# Designing a minibinder for Mob1/phocein

The target is Mob1/phocein from fungi.

Target sequence: MLYGTVTEFCMPSECPIMSAGPRYEYLWEDGVKYKRPTKLPAPEYVDALMNWAQNLLDDEAIFPNKIGVPFPKNFRDTVKTIVRRLFRVYAHIYSNHFDHVCALGIEGHLNTSYRHFFLFVHEFDLVDRKELAPLDELNDAILAEDMKAPR

Starting binder sequence: MSFQEALARVIRNIIKFFLFFLFLFFLALFFFFSPDGDDDGPESPDSDSPDYEDISAVLLEEFDEFIESEESAEFDRLYRELVEFRRRERRR

This is the structural model for those sequences.
């Protein structure tokens, strides 16, 4: 697949497993291509995550579009799994690629997007505190700034 | 509209917002740090040189417009509605 070779800027020698710094490594499992927890390089992990999440969001059995169709009993758990995995992508970028982000001049865009994401996750208690640990300092700063906001 | 229906629409839109952002973000990183296997510099008549740096600049402008757009304003509105709903549920 030509796409796989083109994504090597996040090189397997640099990102041989999806991670957020040296302390946090993430395994992928989707019950289809990856039936067991599997070490993936970061670019393959992100690709698998994007496809998996998009398929769930398009599944009307999970996210009904029609009035009166009930949600599955595990709807909240499904949402929590999606956002927990999305957090891992933010954590990877901040921990392993922030220099690349700054070189492109897009740190402001990243910070704005993550601020919205974290405040949403925090307000609705969607991700356990232990999972958020890789970005604890950033999270604390965001919460401190948000407490200054008007009521 | 039921609470479940409103919740699902908001959550889907919020998650799509973050997926779209992360997709564009990785695309920008890809174009900037990709090896230049196809050096398109040999055709000098194209002085515009719409190269990979121009694509990254377009993506950054799309990020700015997306963050400041009606979609971002819609996100803030839906977020406030959910917070107010949760607050009412907790004031029992």
């Amino acid at each position: 697949m030509l796409y796989g070779t083109v994504t090597e800027f996040c090189m397997p020698s640099e990102c041989p497993i999806m991670s957020a710094g040296p302390r946090y490594e993430y395994l992928w499992e989707d019950g289809v291509k990856y039936k067991r927890p599997t070490k993936l390089p970061a670019p393959e992990y992100v690709d698998a995550l994007m496809n998996w999440a998009q398929n769930l969001l398009d599944d009307e059995a999970i996210f009904p579009n029609k009035i009166g169709v009930p949600f599955p009993k595990n709807f909240r758990d499904t949402v929590k799994t999606i956002v927990r995995r999305l957090f891992r992508v933010y954590a990877h970028i901040y921990s392993n690629h922030f220099d690349h982000v700054c070189a492109l001049g897009i740190e402001g865009h990243l910070n704005t997007s993550y601020r919205h994401f974290f405040l949403f996750v925090h307000e609705f208690d969607l991700v356990d505190r232990k999972e958020l640990a890789p970005l604890d300092e950033l999270n604390d700063a965001i919460l401190a700034e948000d407490m200054k906001a008007p009521r | 509209m039921s609470f479940q229906e409103a919740l699902a629409r908001v959550i889907r839109n919020i998650i799509k917002f973050f997926l779209f952002f992360l997709f564009l973000f990785f695309l920008a990183l890809f174009f900037f740090f990709s090896p230049d296997g196809d050096d398109d510099g040999p055709e000098s008549p194209d002085s515009d040189s719409p190269d990979y740096e121009d694509i990254s600049a377009v993506l950054l402008e799309e990020f700015d417009e997306f963050i400041e757009s009606e979609e971002s304003a819609e996100f803030d509105r839906l977020y406030r509605e959910l917070v107010e709903f949760r607050r009412r549920e907790r004031r029992r």

All structures and outcomes here are computed rather than measured, so each change in binding is a prediction about the modelled interface.

## 1. I11Q

Binder Ile11 lies in helix 1, with no contacts assigned because the starting design cannot be placed reliably on the target. With polar glutamine here, the variant ranks worse. Its placement is also uncertain, so contacts offer no explanation.

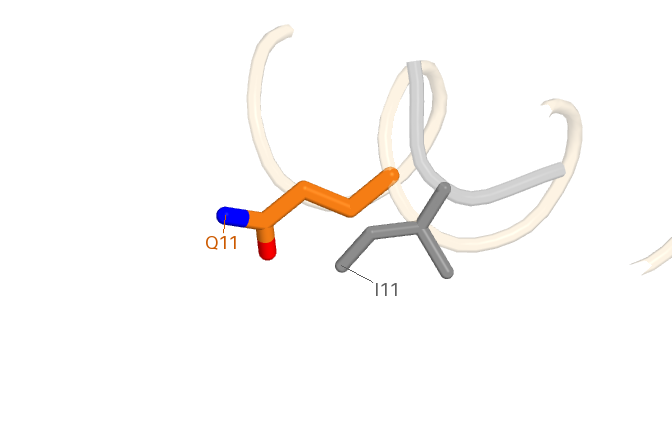
I11Q, with the old side chain gray and the new one orange; target residues, blue in these close-ups, are too distant to appear. The close-ups each come from a single predicted structure, whose polar contacts are dashed; only those that persist from model to model count as bonds in the text.

## 2. F30A

This change trims binder Phe30, a helix 1 residue with no established partner, to alanine. The ranking holds about level. Ala30 touches target Thr5, evidently to little effect.

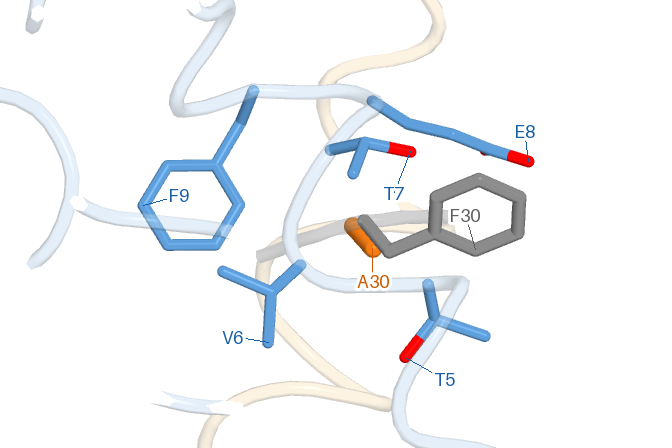
F30A beside target residues Thr5 through Phe9.

## 3. F75V

In helix 3, binder Phe75, also without known contacts, becomes the smaller valine. The variant ranks about the same. Its position on the target stays unresolved, so it teaches little about this site.

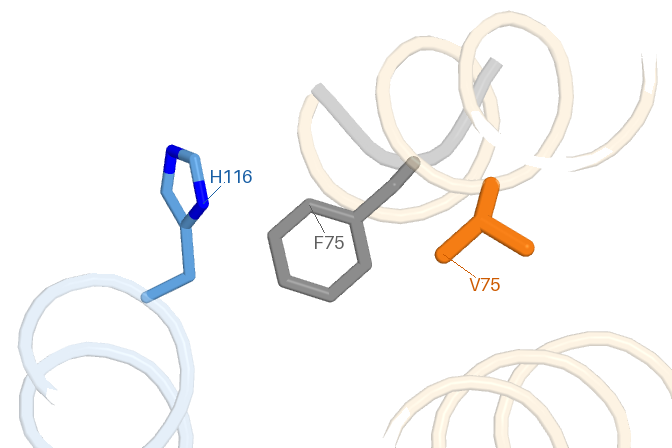
F75V with target His116.

## 4. E5R

Arginine reverses the charge of binder Glu5, which has no defined partner in the starting design. Predicted binding hardly moves. Arg5, early in helix 1, rests against target Ile67, a contact that brings no apparent benefit.

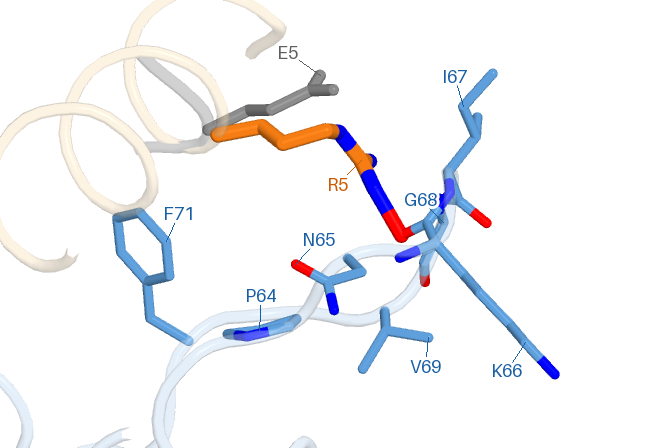
E5R near target Asn65, Ile67 and Phe71.

## 5. V83M

Methionine replaces binder Val83 in helix 3, where contacts are so far undefined. This variant ranks far better and becomes the best design so far. Met83 lies against target Leu119 and Glu123. Its longer, flexible side chain probably reaches a surface that valine cannot, helping the binder settle into a defined position.

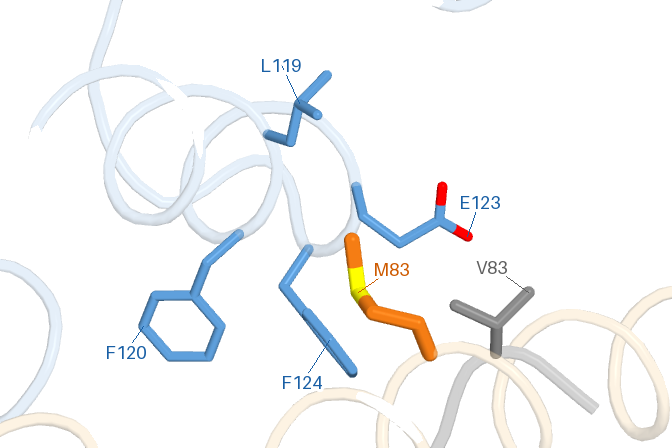
V83M with target Leu119, Phe120, Glu123 and Phe124.

## 6. F30A

With Met83 present, binder Phe30 contacts target Val6, Phe9, Cys10, Met11 and Pro43. Cutting it to alanine again leaves the ranking essentially unchanged. Ala30 meets target Thr5 and Glu8, while binder Leu19 and Phe26 find new hydrophobic partners, which may offset the missing ring.

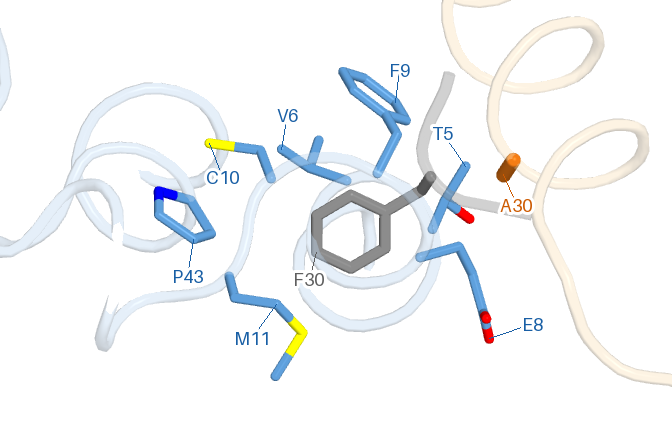
F30A among target Thr5, Glu8, Phe9, Cys10 and Pro43.

## 7. L82M

Binder Leu82, which sits against target Phe120 and Phe124 from helix 3, changes to methionine. Predicted binding is worse. Met82 touches the same rings, so the contacts do not explain the drop; perhaps branched, less flexible leucine fits them more snugly.

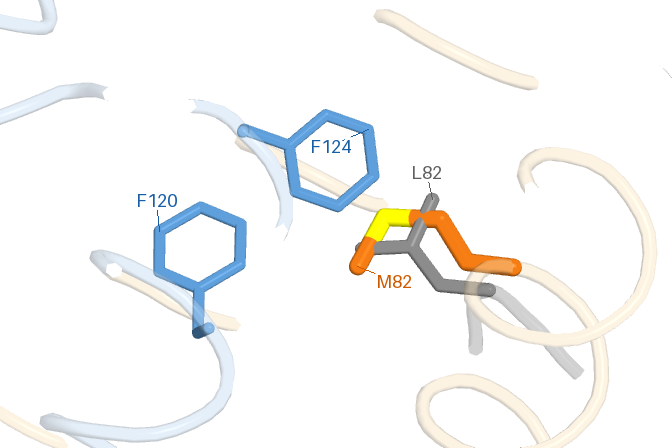
L82M against target Phe120 and Phe124.

## 8. F63L

In helix 2, leucine replaces binder Phe63, which leans on target His109. The variant ranks better, and Leu63 is carried forward with Met83. Leucine only grazes target Ile106 and His109, but binder Leu29 gains target His97, and binder Arg87 forms a salt bridge with target Glu123. The smaller side chain may let the whole binder seat more comfortably.

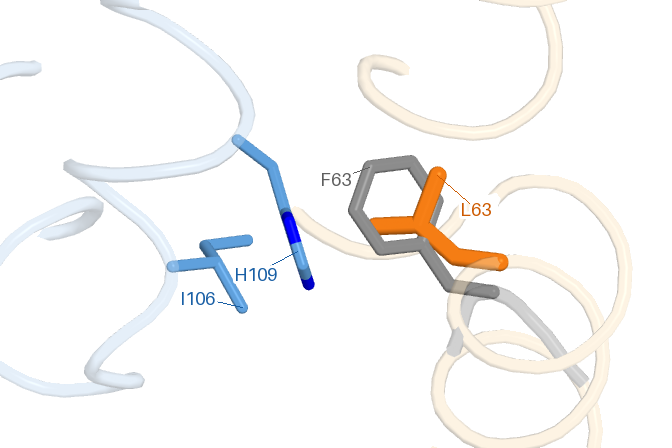
F63L with target Ile106 and His109.

## 9. I14K + F33T + D64E

Binder Ile14 in helix 1 touches target Phe120, loop residue Phe33 meets target His100 and Leu104, and Asp64 in helix 2 hydrogen-bonds to target His109. Changing them together ranks far worse.

Lys14 and Glu64 keep those partners, but Thr33 moves to target Thr7 and Glu8. The binder shifts, and its Phe23 and Leu29 lose contacts. A charge beside a hydrophobic ring could be costly, as could the loss of Phe33, but neither is isolated.

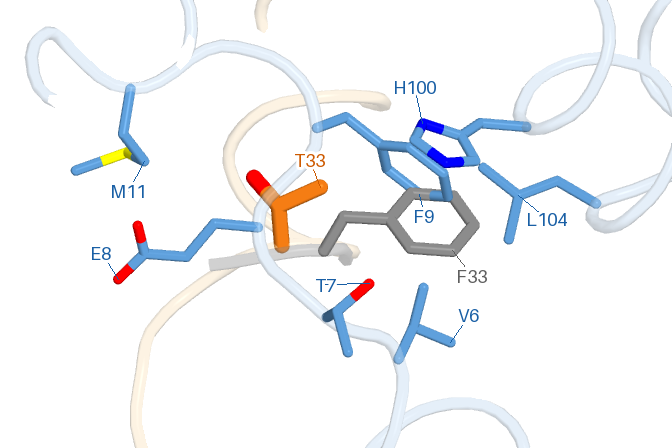
F33T with target Thr7, Glu8, His100 and Leu104.

## 10. F33Y

Tyrosine adds a hydroxyl to binder Phe33, the loop residue against target His100 and Leu104. The result is about a tie. Tyr33 retains target His100 and trades Leu104 for Met11, suggesting that either aromatic ring serves here.

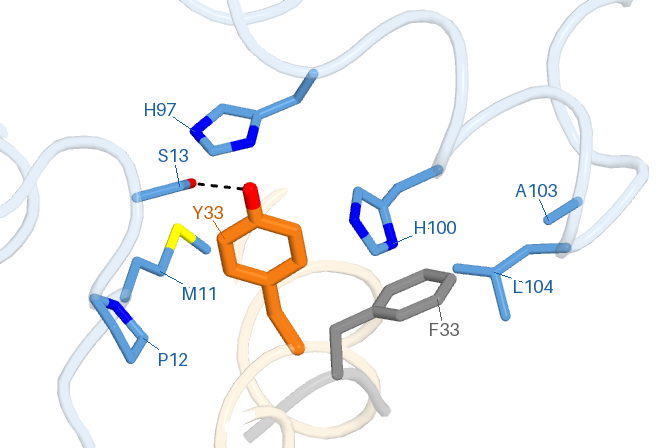
F33Y near target Met11, His100 and Leu104.

## 11. Y79R

Binder Tyr79 in helix 3 rests on target His116 and hydrogen-bonds to its backbone. With arginine in its place, the design is predicted to bind far worse. Arg79 loses both interactions and merely brushes target Glu123, while contacts along binder helix 1 rearrange. Tyrosine probably suits this site because it offers a flat ring and a precisely placed hydroxyl together.

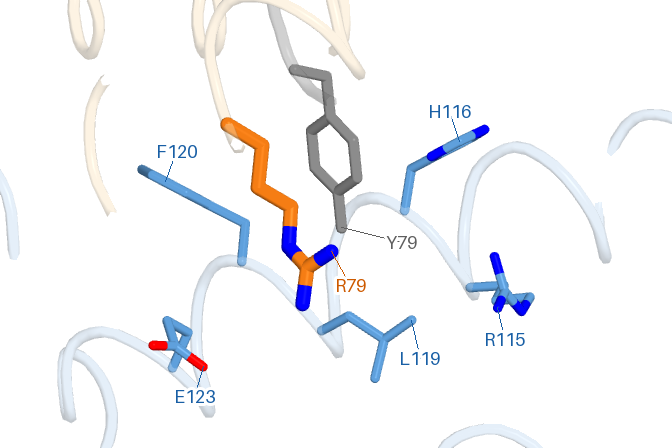
Y79R with target His116, Phe120 and Glu123.

## 12. Q4D + L29P + Y52F

In binder helix 1, Gln4 lightly touches target Phe71, and Leu29 nestles among target Ile93, His97, His100 and Val101. Binder Tyr52 in helix 2 has no consistent partner. The combined variant ranks far worse.

The binder shifts: Asp4 forms a salt bridge with target Arg76, Phe52 reaches target Leu104, and Pro29 moves to target Val6 and Phe9. Proline disrupts helices and here abandons leucine's pocket, making it the likeliest cause, though it is not tested alone.

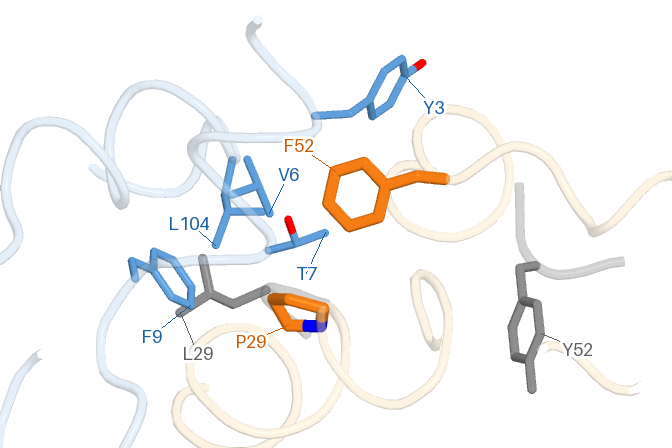
L29P and Y52F with target Val6, Phe9 and Leu104.

## 13. Y52W

Binder Tyr52, lacking a lasting target contact, grows to tryptophan. There is no real change in rank. Trp52 finds no regular partner either, so the extra bulk probably adds nothing to the interface.

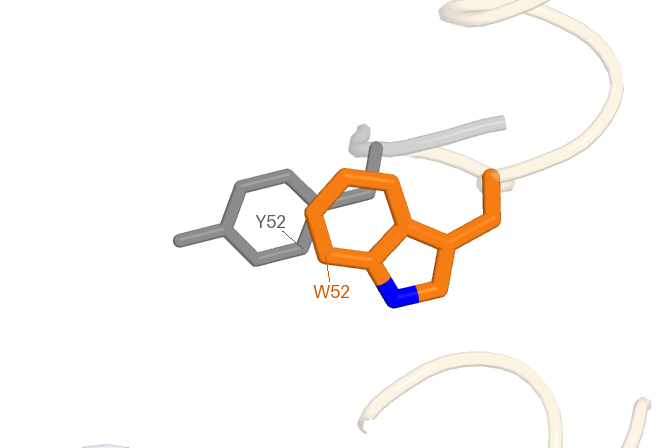
Y52W, with no target residue near enough to draw.

## 14. F25L

Leucine replaces binder Phe25, which reaches from helix 1 to target Ile93, Val101, Ile106 and Leu110. The design ranks much as before. Leu25 keeps only Ile106, but binder Phe21 picks up target Leu110, so neighboring hydrophobic residues may compensate.

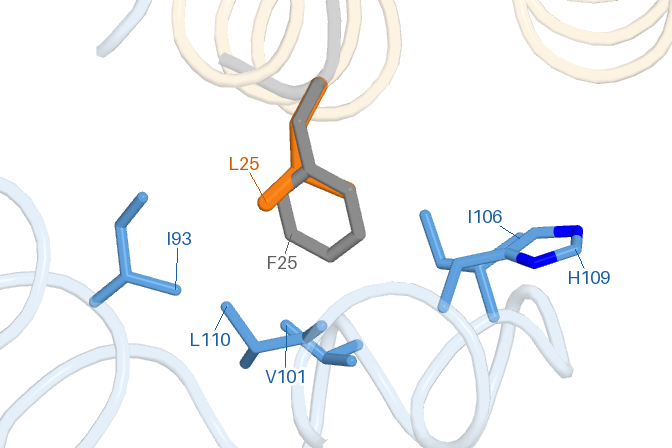
F25L among target Ile93, Val101, Ile106 and Leu110.

## 15. R9H + R12K + R86Q

In helix 1, binder Arg9 hydrogen-bonds to the backbone of target Lys66, while Arg12 contacts target Leu57 and Phe63 and forms a salt bridge with Asp58. In helix 3, binder Arg86 binds the backbone of target Glu123 and touches Phe124. Replacing all three improves predicted binding, and this becomes the best design so far.

His9 lies against target Asn65 and Phe71, Lys12 hydrogen-bonds to target Asn65 and the Phe63 backbone, and Gln86 meets target Glu123 and Phe124. Smaller polar side chains may fit these sites better, although the credit cannot be divided.

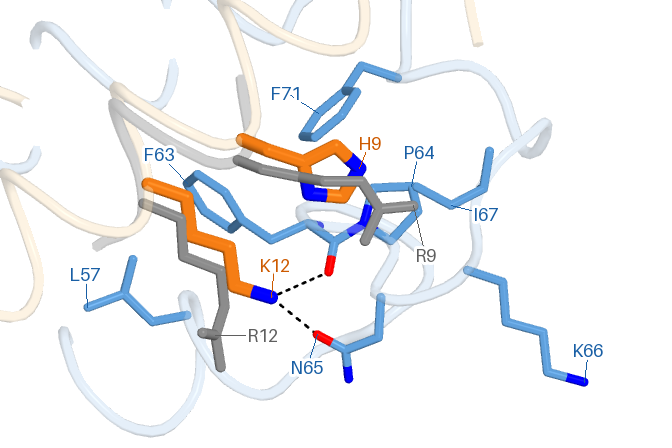
R12K and R9H with target Leu57, Phe63, Asn65 and Phe71.

## 16. F18Q

Binder Phe18, midway along helix 1 against target His116 and Phe117, becomes glutamine. The variant ranks worse. Gln18 keeps only Phe117, and its polar amide is probably a poor substitute for a ring among aromatic neighbors.

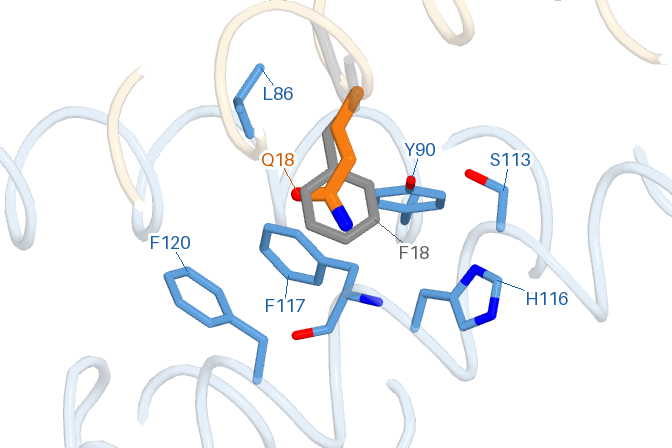
F18Q with target His116, Phe117 and Phe120.

## 17. F21L

One helical turn along, binder Phe21 covers target His109 and Ser113. Leucine here is predicted to bind worse. Leu21 makes only glancing contact with Ser113, and binder Phe25 slips from target Ile93 and Val101 toward His109. Hydrophobicity alone seems insufficient; the ring's reach probably matters.

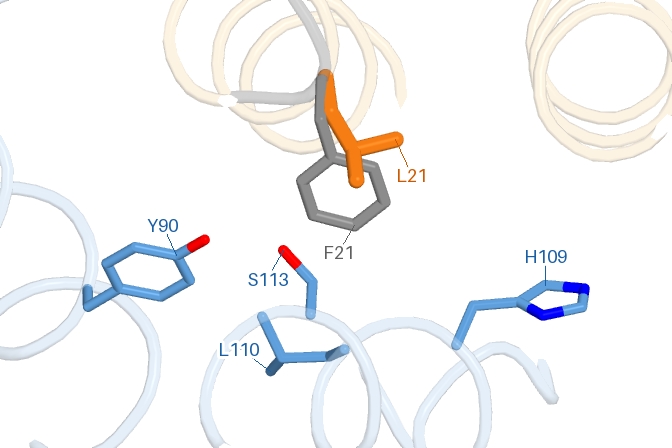
F21L with target Tyr90, His109, Leu110 and Ser113.

## 18. E5Q + A8I + F21T

Within binder helix 1, Glu5 hydrogen-bonds to the backbone of target Gly68, Ala8 touches target Phe71 and Phe75, and Phe21 contacts target His109 and Ser113. Together, the changes rank worse.

Gln5 bonds to the backbone of target Val69 instead, Ile8 adds target Phe63, and Thr21 scarcely reaches target Ser113. The resemblance to F21L points to the lost ring, but the other changes may contribute.

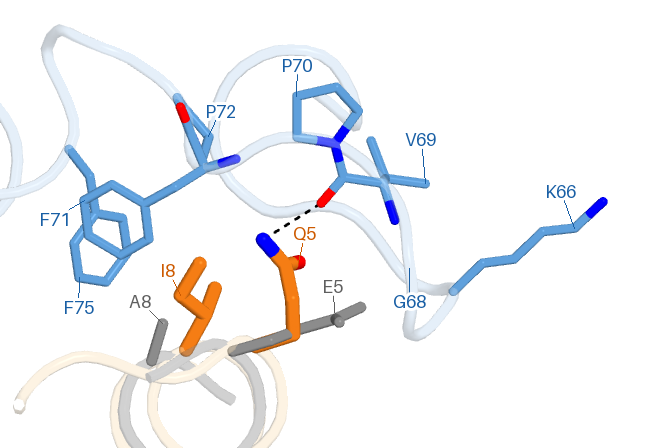
E5Q and A8I near target Gly68, Val69, Phe71 and Phe75.

## What this target wants from a binder

The best design overall carries R9H + R12K + F63L + V83M + R86Q. It ranks far better than the start, and its interface is predicted with confidence.

Final binder sequence: MSFQEALAHVIKNIIKFFLFFLFLFFLALFFFFSPDGDDDGPESPDSDSPDYEDISAVLLEELDEFIESEESAEFDRLYRELMEFQRRERRR

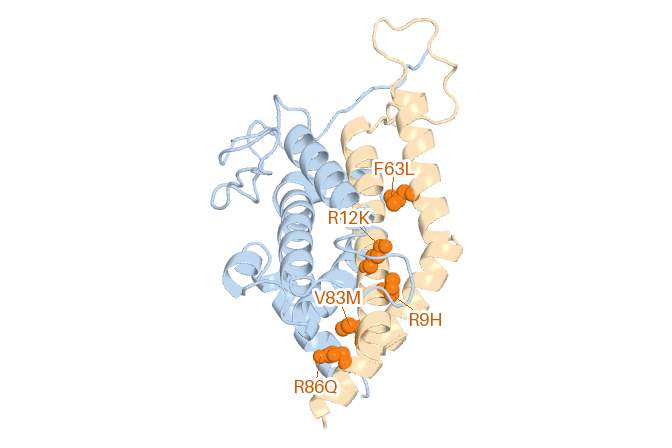
The final complex, with the target pale blue, the binder pale orange and changed side chains as orange spheres.

The predictions favor a long hydrophobic face on binder helix 1. Ile11, Ile15, Leu19, Leu22, Phe26 and Leu29 cover largely nonpolar target surface, while the rings of Phe18 and Phe21 meet target His116, Phe117, His109 and Ser113. Near the start of that helix, binder His9 and Lys12, favored as a set with Gln86, engage the target loop around Asn65.

On binder helix 3, the predictions favor methionine at 83 against target Leu119, Phe120 and Glu123, leucine at 82 against target Phe120 and Phe124, and tyrosine at 79 for target His116. On helix 2, they prefer leucine to phenylalanine at 63, beside target His109.

Binder positions 25, 30, 33 and 52 tolerate the single changes tried. The predictions disfavor glutamine at 11 or 18, a smaller side chain at 21, methionine at 82 and arginine at 79. Lysine at 14 and proline at 29 are also suspect, though each appears only alongside other changes.